Refining a minibinder against glycine cleavage system H protein

The starting design is a helical minibinder of 94 residues, and its target is the glycine cleavage system H protein of an unclassified Lentisphaerota bacterium. All structures and effects on binding described here come from computation, not from experiment.

Target sequence: MKYYAETHEWVEIVDGIATVGITEFAAEELGDLTYVEMPAIGAVFEAGAVFGSVESVKAASDIYAPLAGKVCEINDALETNPEVLNEAAEGEGWICRFSDVDQSGLSKLMSREDYLKSIGK

Starting binder sequence: SLSPEQLKAKAIAAGMLKLMIMMLEEMSESENKEEVRREYMEKIAEHARENVPNEEIKELVKRFLTERFRKFAERKGISSEVAEELLREVFEEI

Co-folded model of the target and the binder:
């Protein structure tokens, strides 16, 4: 089950590991993506902290951590193929994974249904 | 807020970085590393000719590319000496 932030990130937790990305809506609003700034493995972030950014030819946008945690994996495919975010933002276009996740922050995130309502869908 | 020049330079730097990463990946798999390196340096030069219109954009591209490649190199365990040499070679093409 995915949870959604107002800043257009999603998170899904499996076996205590949080997979994080941007929403399909965010990827569409940015247009064709050219670069993803990814965090260092082992970096620690608080919920709401900037952990990376996404860029297109027309805009750049910060990506905010939906939950506190420690980066344990990045999606290497995005190093040369950022367009995966346009193709499958909420699937293969995941950006990074956190370990040591503080799951208490889930109460501040939206369900998919509430997120879709928040963007007029 | 980013200026139009900064956004343009960031996009150009992203394309160059992609070519550099692809070069390193293909070199790791090739028996003829020097040929792969030469082929990619030509692609980088073409990218620069097509996209870098003036000295202002050129300097921004160098700055963004340097910052991003150093981060990539550190993450991949590439020594700073090797990373800086590759950047100097690329900058000769811009």
């Amino acid at each position: 089950m995915k949870y959604y932030a107002e800043t257009h990130e999603w998170v899904e937790i499996v076996d205590g590991i949080a997979t994080v990305g941007i929403t399909e809506f965010a990827a569409e609003e940015l247009g064709d993506l050219t670069y993803v700034e990814m965090p260092a493995i082992g970096a620690v972030f608080e919920a709401g902290a900037v952990f990376g950014s996404v860029e297109s030819v027309k805009a750049a946008s910060d990506i905010y951590a939906p939950l506190a945690g420690k980066v344990c994996e990045i999606n290497d495919a995005l190093e040369t193929n950022p367009e995966v975010l346009n193709e499958a933002a909420e699937g293969e276009g995941w950006i990074c994974r956190f370990s040591d996740v503080d799951q208490s922050g889930l109460s501040k995130l939206m369900s998919r249904e509430d997120y879709l309502k928040s963007i007029g869908k | 807020s980013l200026s139009p020049e900064q956004l343009k330079a960031k996009a150009i730097a992203a394309g160059m970085l992609k070519l550099m990463i692809m070069m390193l990946e293909e070199m790791s798999e090739s028996e003829n590393k020097e040929e792969v390196r030469r082929e990619y340096m030509e692609k980088i030069a073409e990218h620069a000719r097509e996209n870098v219109p003036n000295e202002e954009i050129k300097e921004l591209v160098k700055r963004f590319l340097t910052e991003r490649f150093r981060k990539f190199a550190e993450r991949k365990g590439i020594s700073s000496e090797v990373a800086e040499e590759l950047l100097r070679e690329v900058f000769e093409e811009i």

The binder meets the target with its first and third helices. On the first, Leu7 rests against the target's Lys58 and Ala59, Lys10 forms a salt bridge with Glu55, and Ala14 and Leu17 lie on the strand residues Thr34 and Tyr35. Further along, the binder's Lys18 touches the target's Thr80 and hydrogen bonds to its backbone, Ile21 covers Glu79 and Thr80, and Glu25 sits near the like charge of Glu79.

The third helix presents basic side chains to acidic ones on the target. Arg68 pairs with Glu55 and lies against Tyr35, Lys71 pairs with Glu37, Arg75 pairs with Glu79 and touches Ile74, and Lys76 bridges Asp76 and Glu79. The binder's Phe72 also leans on Glu79. Each new design is made from, and compared with, the best so far, called the working design. Mutations always refer to the binder.

The first design carries Lys76Tyr, and predicted affinity increases. The lysine's salt bridges to the target's Asp76 and Glu79 give way to a tyrosine that hydrogen bonds to both and packs against them. Elsewhere, the binder's Lys71 and Arg75 gain hydrogen bonds to the backbone of the target's Met38, Arg75 also reaches that of Pro39, and Glu25 no longer crowds Glu79. A ring tipped with a hydroxyl offers both surface and polar contact, and it may help the whole helix settle. This becomes the working design.

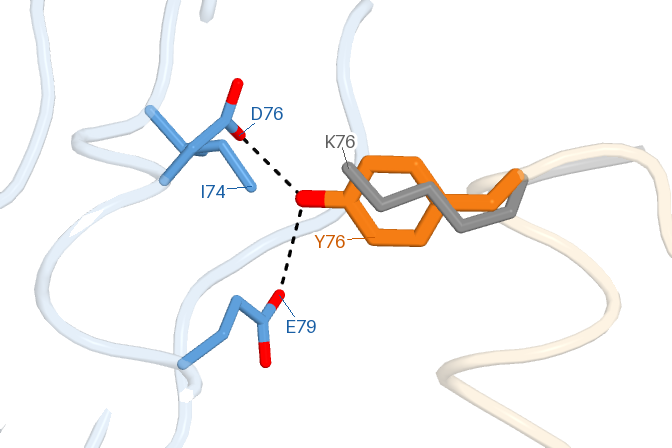
Lys76Tyr beside the target's Ile74, Asp76 and Glu79, with the old side chain gray, the new one orange and target residues blue. Dashes in these pictures mark polar contacts in a single prediction; the text follows the consensus of the predictions, so the two can differ.

With Leu17Asn/Arg68Met/Arg75Leu/Tyr76Trp, computed binding goes down sharply. The complex cannot be modelled reliably, so the new contacts are unknown. The mutations remove the arginines that pair with the target's Glu55 and Glu79, the hydroxyl at binder position 76 and the leucine on the target's Tyr35. Any of these losses could contribute.

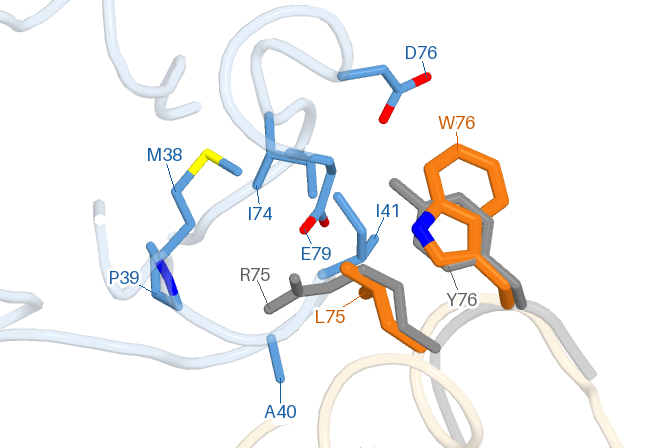
Arg75Leu and Tyr76Trp, laid onto the earlier pose, near the target's Met38 to Ile41, Ile74, Asp76 and Glu79.

Lys10Ala/Ala14Gly/Phe72Tyr/Tyr76Lys ranks far worse. Ala10 only grazes the target's Glu55, and Gly14 leaves Thr34, which the binder's Ala11 now touches instead. Tyr72 lies on the target's Glu79 as the phenylalanine did. The restored Lys76 pairs with Glu79 alone, and the binder's hydrogen bonds to the backbone of Met38 and Pro39 disappear. That fits a role for Tyr76 in seating the helix, although the other mutations share in the result.

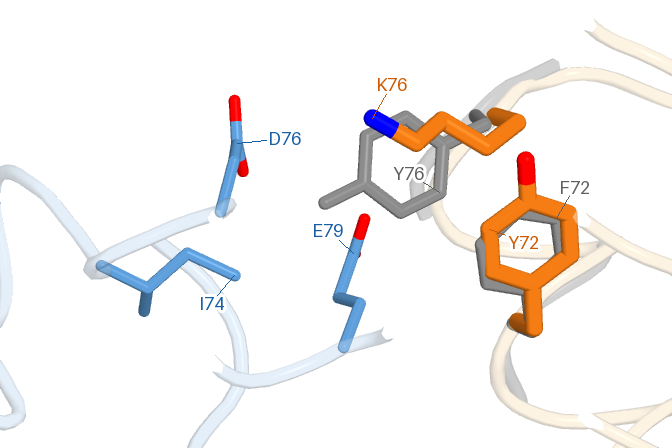
Tyr76Lys and Phe72Tyr with the target's Ile74, Asp76 and Glu79.

The single mutation Arg75Lys is predicted to be very damaging. Lysine keeps the salt bridge to the target's Glu79, the contact with Ile74 and the hydrogen bond to Met38, and it packs against Pro39 and Ala40. However, the hydrogen bond to the Pro39 backbone goes, as does the one from the binder's Lys71 to Met38. Positive charge is apparently not enough here. Arginine's broad guanidinium group can donate hydrogen bonds in several directions, which probably suits a site that combines a carboxylate with backbone carbonyls.

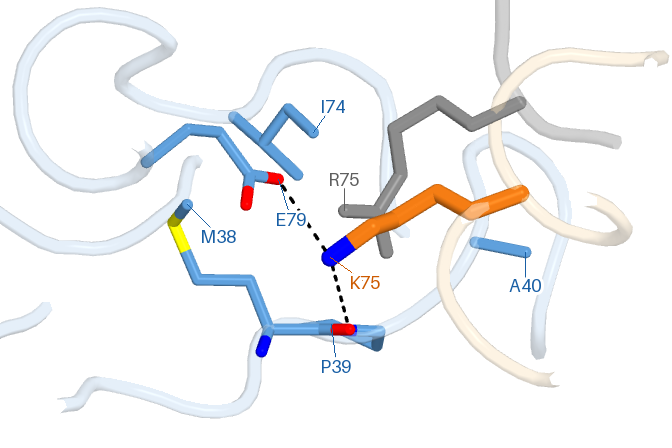
Arg75Lys among the target's Met38, Pro39, Ala40, Ile74 and Glu79.

Leu60Gln is predicted to be tolerated, with about the same ranking. This position on the third helix makes no lasting contact with the target as either leucine or glutamine, so the interface has little reason to respond. The working design keeps its leucine.

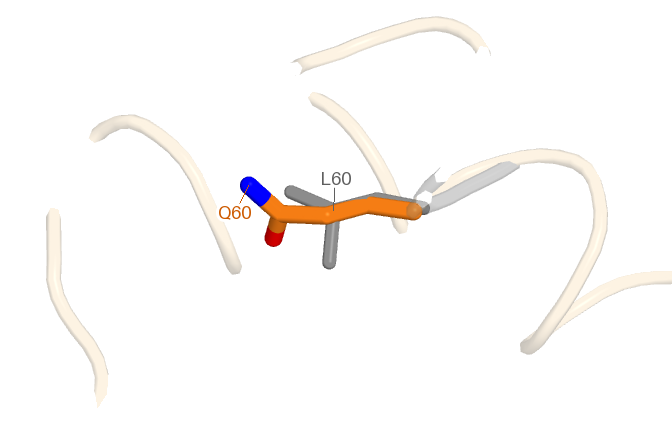
Leu60Gln, with no target residue close enough to be drawn.

The design with Glu25Asp/Arg68Trp/Lys71Glu is predicted to bind much more weakly, and its placement on the target is uncertain. The binder's Glu25 only brushes the target's Thr80, so the other mutations are likelier causes. Tryptophan cannot replace the salt bridge to the target's Glu55, and a glutamate at binder position 71 would face the like charge of Glu37.

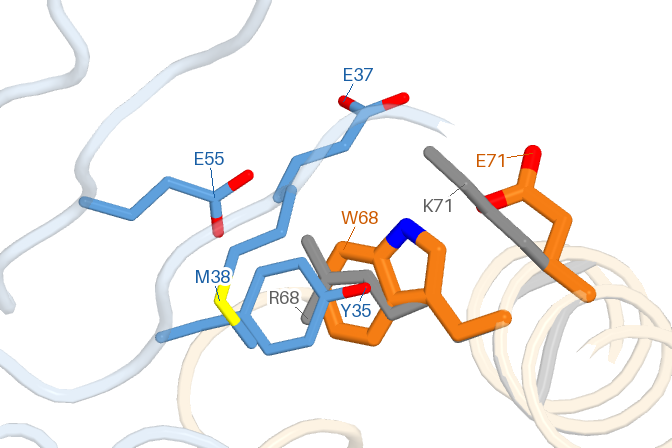
Arg68Trp and Lys71Glu, laid onto the earlier pose, near the target's Tyr35, Glu37, Met38 and Glu55.

Lys71Tyr on its own brings a large decrease in predicted affinity. The tyrosine still hydrogen bonds to the backbone of the target's Met38, but the salt bridge to Glu37 is gone, and the binder's Tyr76 stops packing on the target's Asp76. The same substitution that helps at binder position 76 thus hurts here, probably because it gives up a charge pair without adding any packing.

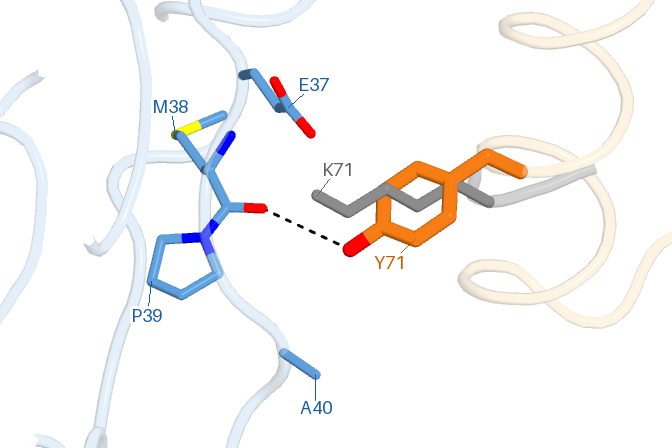
Lys71Tyr beside the target's Glu37, Met38, Pro39 and Ala40.

Ala14Pro/Lys18Gln/Lys71Arg/Arg75His ranks far worse and yields no dependable model of the complex. Proline is likely to distort the first helix where it meets the target's Thr34, and glutamine changes the residue that bonds to Thr80. Histidine is shorter than the binder's Arg75 and mostly uncharged. In this company, the effect of the conservative Lys71Arg cannot be judged.

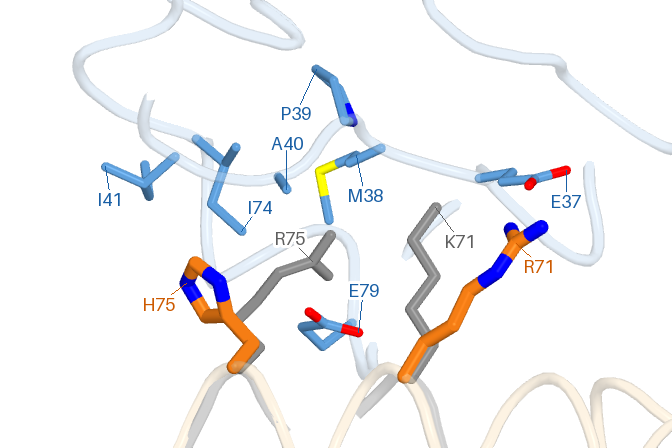
Arg75His and Lys71Arg, laid onto the earlier pose, near the target's Glu37 to Ile41, Ile74 and Glu79.

For Lys10Arg/Met22Leu/Glu29Lys/Leu60Gln, computed binding goes up. Arg10 keeps the salt bridge to the target's Glu55 and also packs against it, while Leu22 sits on the target's Thr80, which the methionine hardly reached. Binder positions 29 and 60 have no stable contact before or after, and Leu60Gln alone made little difference. The closer fit at positions 10 and 22 is a plausible explanation, though neither is tested separately. All four mutations enter the working design.

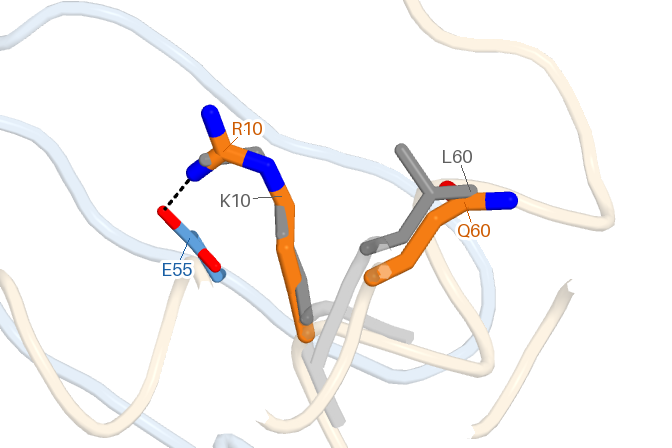
Lys10Arg and Leu60Gln, with the target's Glu55.

Arg68Pro is predicted to be severely damaging, and the binder no longer finds a well-defined pose. The arginine both lies against the target's Tyr35 and pairs with Glu55. Proline can form no such salt bridge and also lacks the backbone NH that a helix needs, so the result may reflect a disturbed third helix as much as lost contacts.

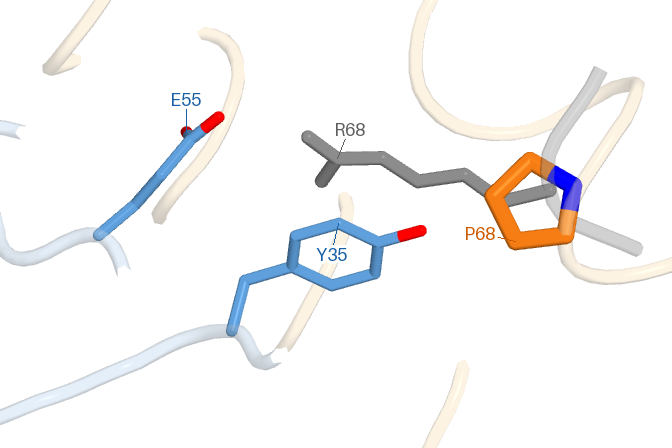
Arg68Pro with the target's Tyr35 and Glu55.

Predicted affinity decreases steeply with Leu7Arg/Lys18Thr/Lys71Asn, which also gives no trustworthy pose. Arginine would bring a positive charge to the target's Ala59, next to Lys58. The short threonine and asparagine probably cannot stand in for the lysines that reach the target's Thr80 backbone and Glu37.

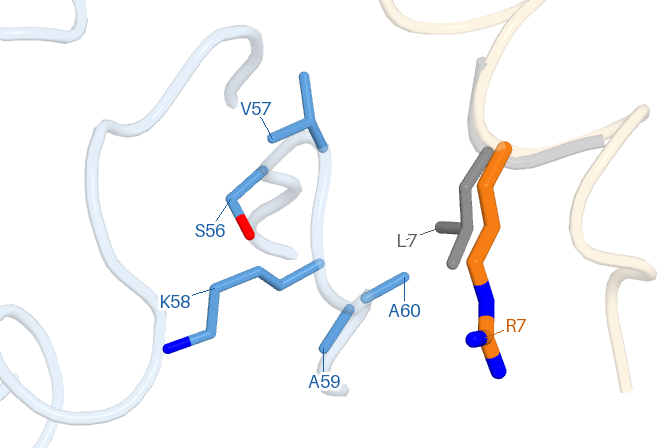
Leu7Arg, laid onto the earlier pose, beside the target's Ser56 to Ala60.

The design with Gln6Glu/Lys8Leu/Glu25Gln is predicted to bind more tightly. The contacts do not explain why: binder positions 6 and 8 stay clear of the target, and position 25 just skims the target's Thr80 in both forms. Removing a negative charge near an acidic surface could help, as could a change in the stability of the first helix, but these are guesses. The three mutations are carried into the working design.

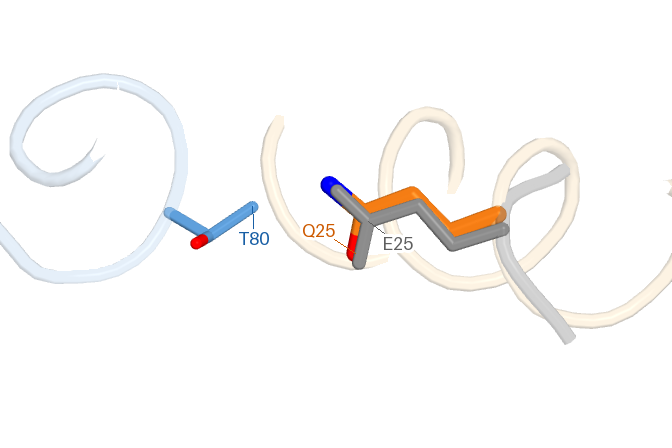
Glu25Gln near the target's Thr80.

Ile21Asn/Leu22Gln/Arg68Trp sends computed binding far down, with no reliable structure to inspect. The first two mutations put polar amides in place of the hydrophobic side chains that cover the target's Glu79 and Thr80. The third again removes a partner of the target's Glu55. Lost packing and lost charge pairing may both be involved.

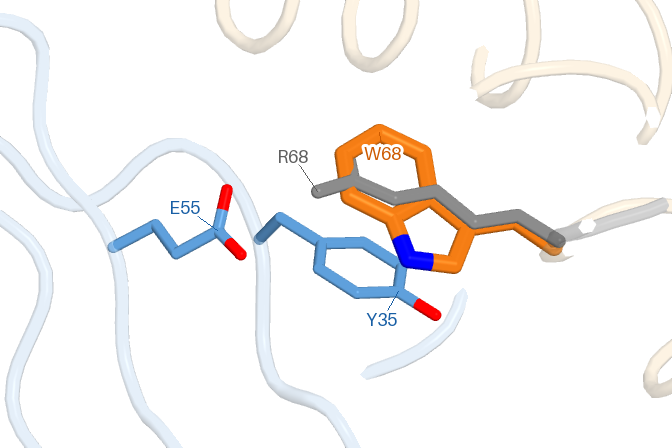
Arg68Trp, laid onto the earlier pose, with the target's Tyr35 and Glu55.

Next comes Leu7Ile/Arg10Ala/Phe72Tyr/Arg75Glu, which ranks much worse and cannot be placed with confidence. The mutations at binder positions 7 and 72 are chemically mild. By contrast, alanine gives up a salt bridge to the target's Glu55, and glutamate reverses the charge facing Glu79 and the backbone carbonyls of Met38 and Pro39, making these the stronger suspects.

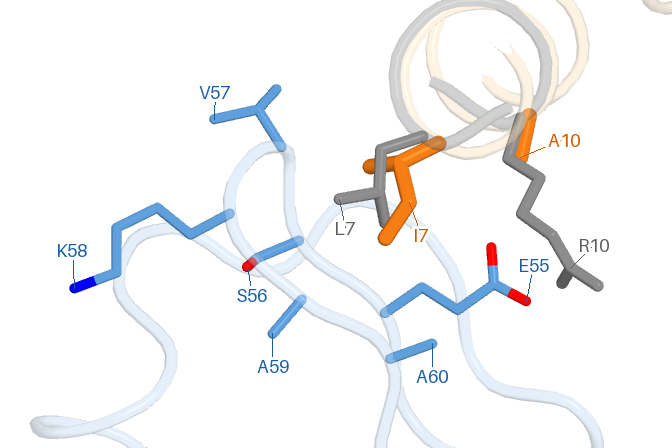
Leu7Ile and Arg10Ala, laid onto the earlier pose, near the target's Glu55 to Ala60.

Leu2Phe/Phe72Arg/Arg75Leu is predicted to bind far more weakly, again without a clear pose. The binder's Leu2 is peripheral, scarcely meeting the target's Ala60. An arginine at binder position 72 might seem a good partner for the target's Glu79, but it costs the ring that packs there, and Leu75 has no side-chain donor for the Met38 and Pro39 backbone. Moving the charge along the helix does not appear to compensate.

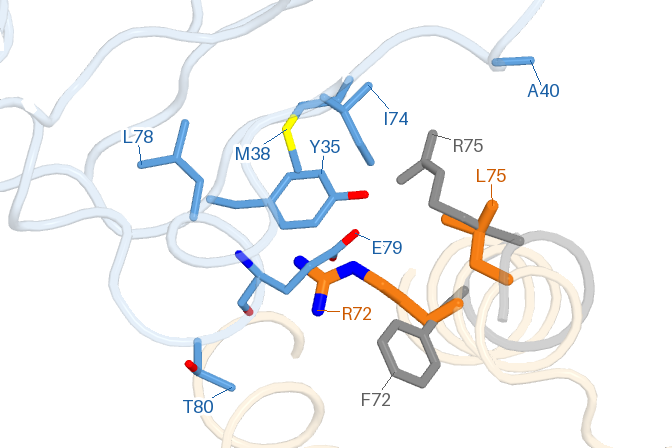
Arg75Leu and Phe72Arg, laid onto the earlier pose, near the target's Tyr35, Met38, Ala40, Ile74 and Leu78 to Thr80.

With Leu7Met/Ala11Leu/Arg68Met/Lys71His, predicted affinity decreases greatly. Met7 touches the target's Lys58 but not Ala59. Leu11 packs on the target's Thr34, where the alanine only grazed Val57, and the binder's Ala14 loses its own contact with Thr34. Met68 keeps the packing on the target's Tyr35 without the salt bridge to Glu55. His71 touches and hydrogen bonds to the target's Glu37, but loses the charge pair and the bond to Met38. Even the unchanged Arg75 lets go of the target's Pro39 and Ile74. The new contacts seem a poor trade for the salt bridges and the original fit.

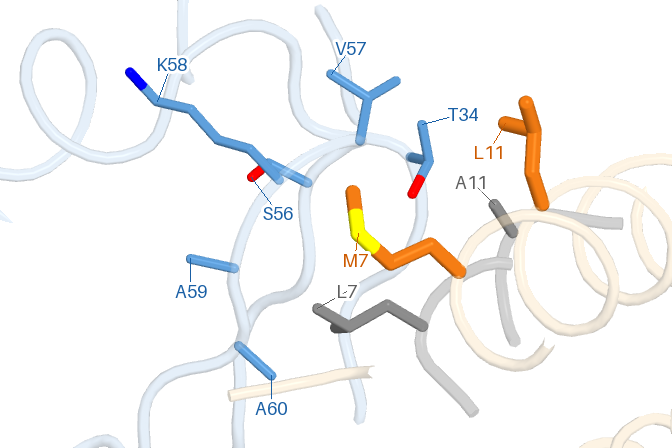
Leu7Met and Ala11Leu with the target's Thr34 and Ser56 to Ala60.

Leu7Glu/Met16Leu/Lys18Arg/Lys71Glu is predicted to be highly damaging and leaves the pose unresolved. The binder's Met16 has no regular contact with the target, and Lys18Arg preserves the charge near the target's Thr80. More likely culprits are the glutamates, one replacing the leucine on the target's Lys58 and Ala59, the other confronting Glu37.

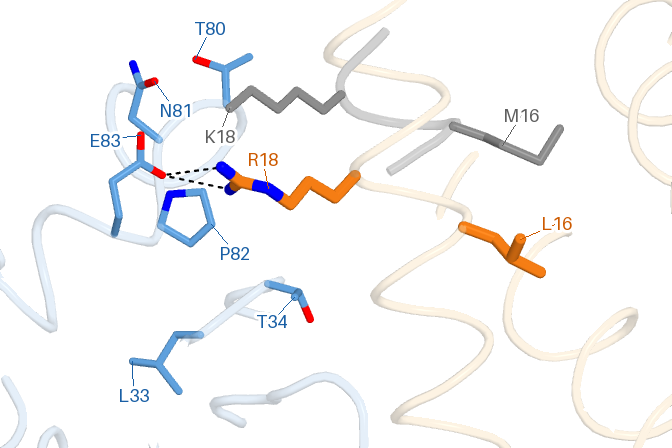
Lys18Arg and Met16Leu, laid onto the earlier pose, near the target's Leu33, Thr34 and Thr80 to Glu83.

The best design overall combines Gln6Glu/Lys8Leu/Lys10Arg/Met22Leu/Glu25Gln/Glu29Lys/Leu60Gln/Lys76Tyr. It ranks far better than the start, and its interface is modelled with confidence.

Final binder sequence: SLSPEELLARAIAAGMLKLMILMLQEMSKSENKEEVRREYMEKIAEHARENVPNEEIKEQVKRFLTERFRKFAERYGISSEVAEELLREVFEEI

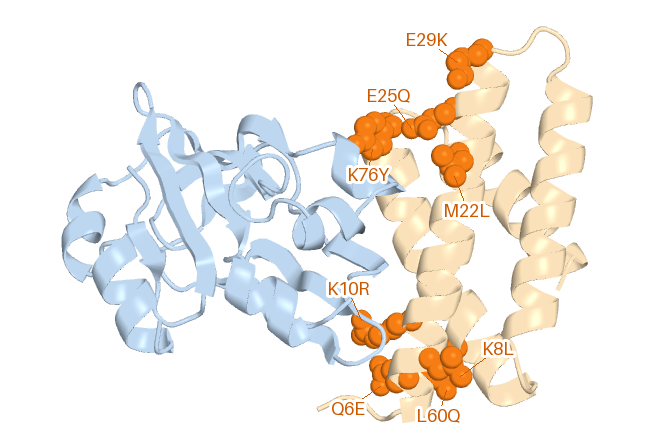
The final complex, with the target pale blue, the binder pale orange and side chains that differ from the start as orange spheres.

Against this target, the predictions favor a helix that matches the acidic surface with particular side chains. Single mutations give the clearest evidence: arginine at binder position 75 for the target's Glu79 and the backbone of Met38 and Pro39, lysine at 71 for Glu37, and tyrosine at 76 for Asp76 and Glu79. Arginine at binder position 68 also appears important, serving the target's Tyr35 and Glu55, although its only isolated replacement is proline.

With less direct support, they favor a basic residue at binder position 10 for the target's Glu55, and lysine at 18 for the Thr80 backbone. Hydrophobic side chains complete the fit: Leu7 on the target's Lys58 and Ala59, the small Ala14 on Thr34, Leu17 on Tyr35, and Ile21, Leu22 and Phe72 over Glu79 and Thr80. Positions away from the interface, such as 60, leave more freedom. The predictions argue against neutralizing or reversing the charges at binder positions 68, 71 and 75, placing proline in the contact helices, or assuming that lysine can do the work of arginine.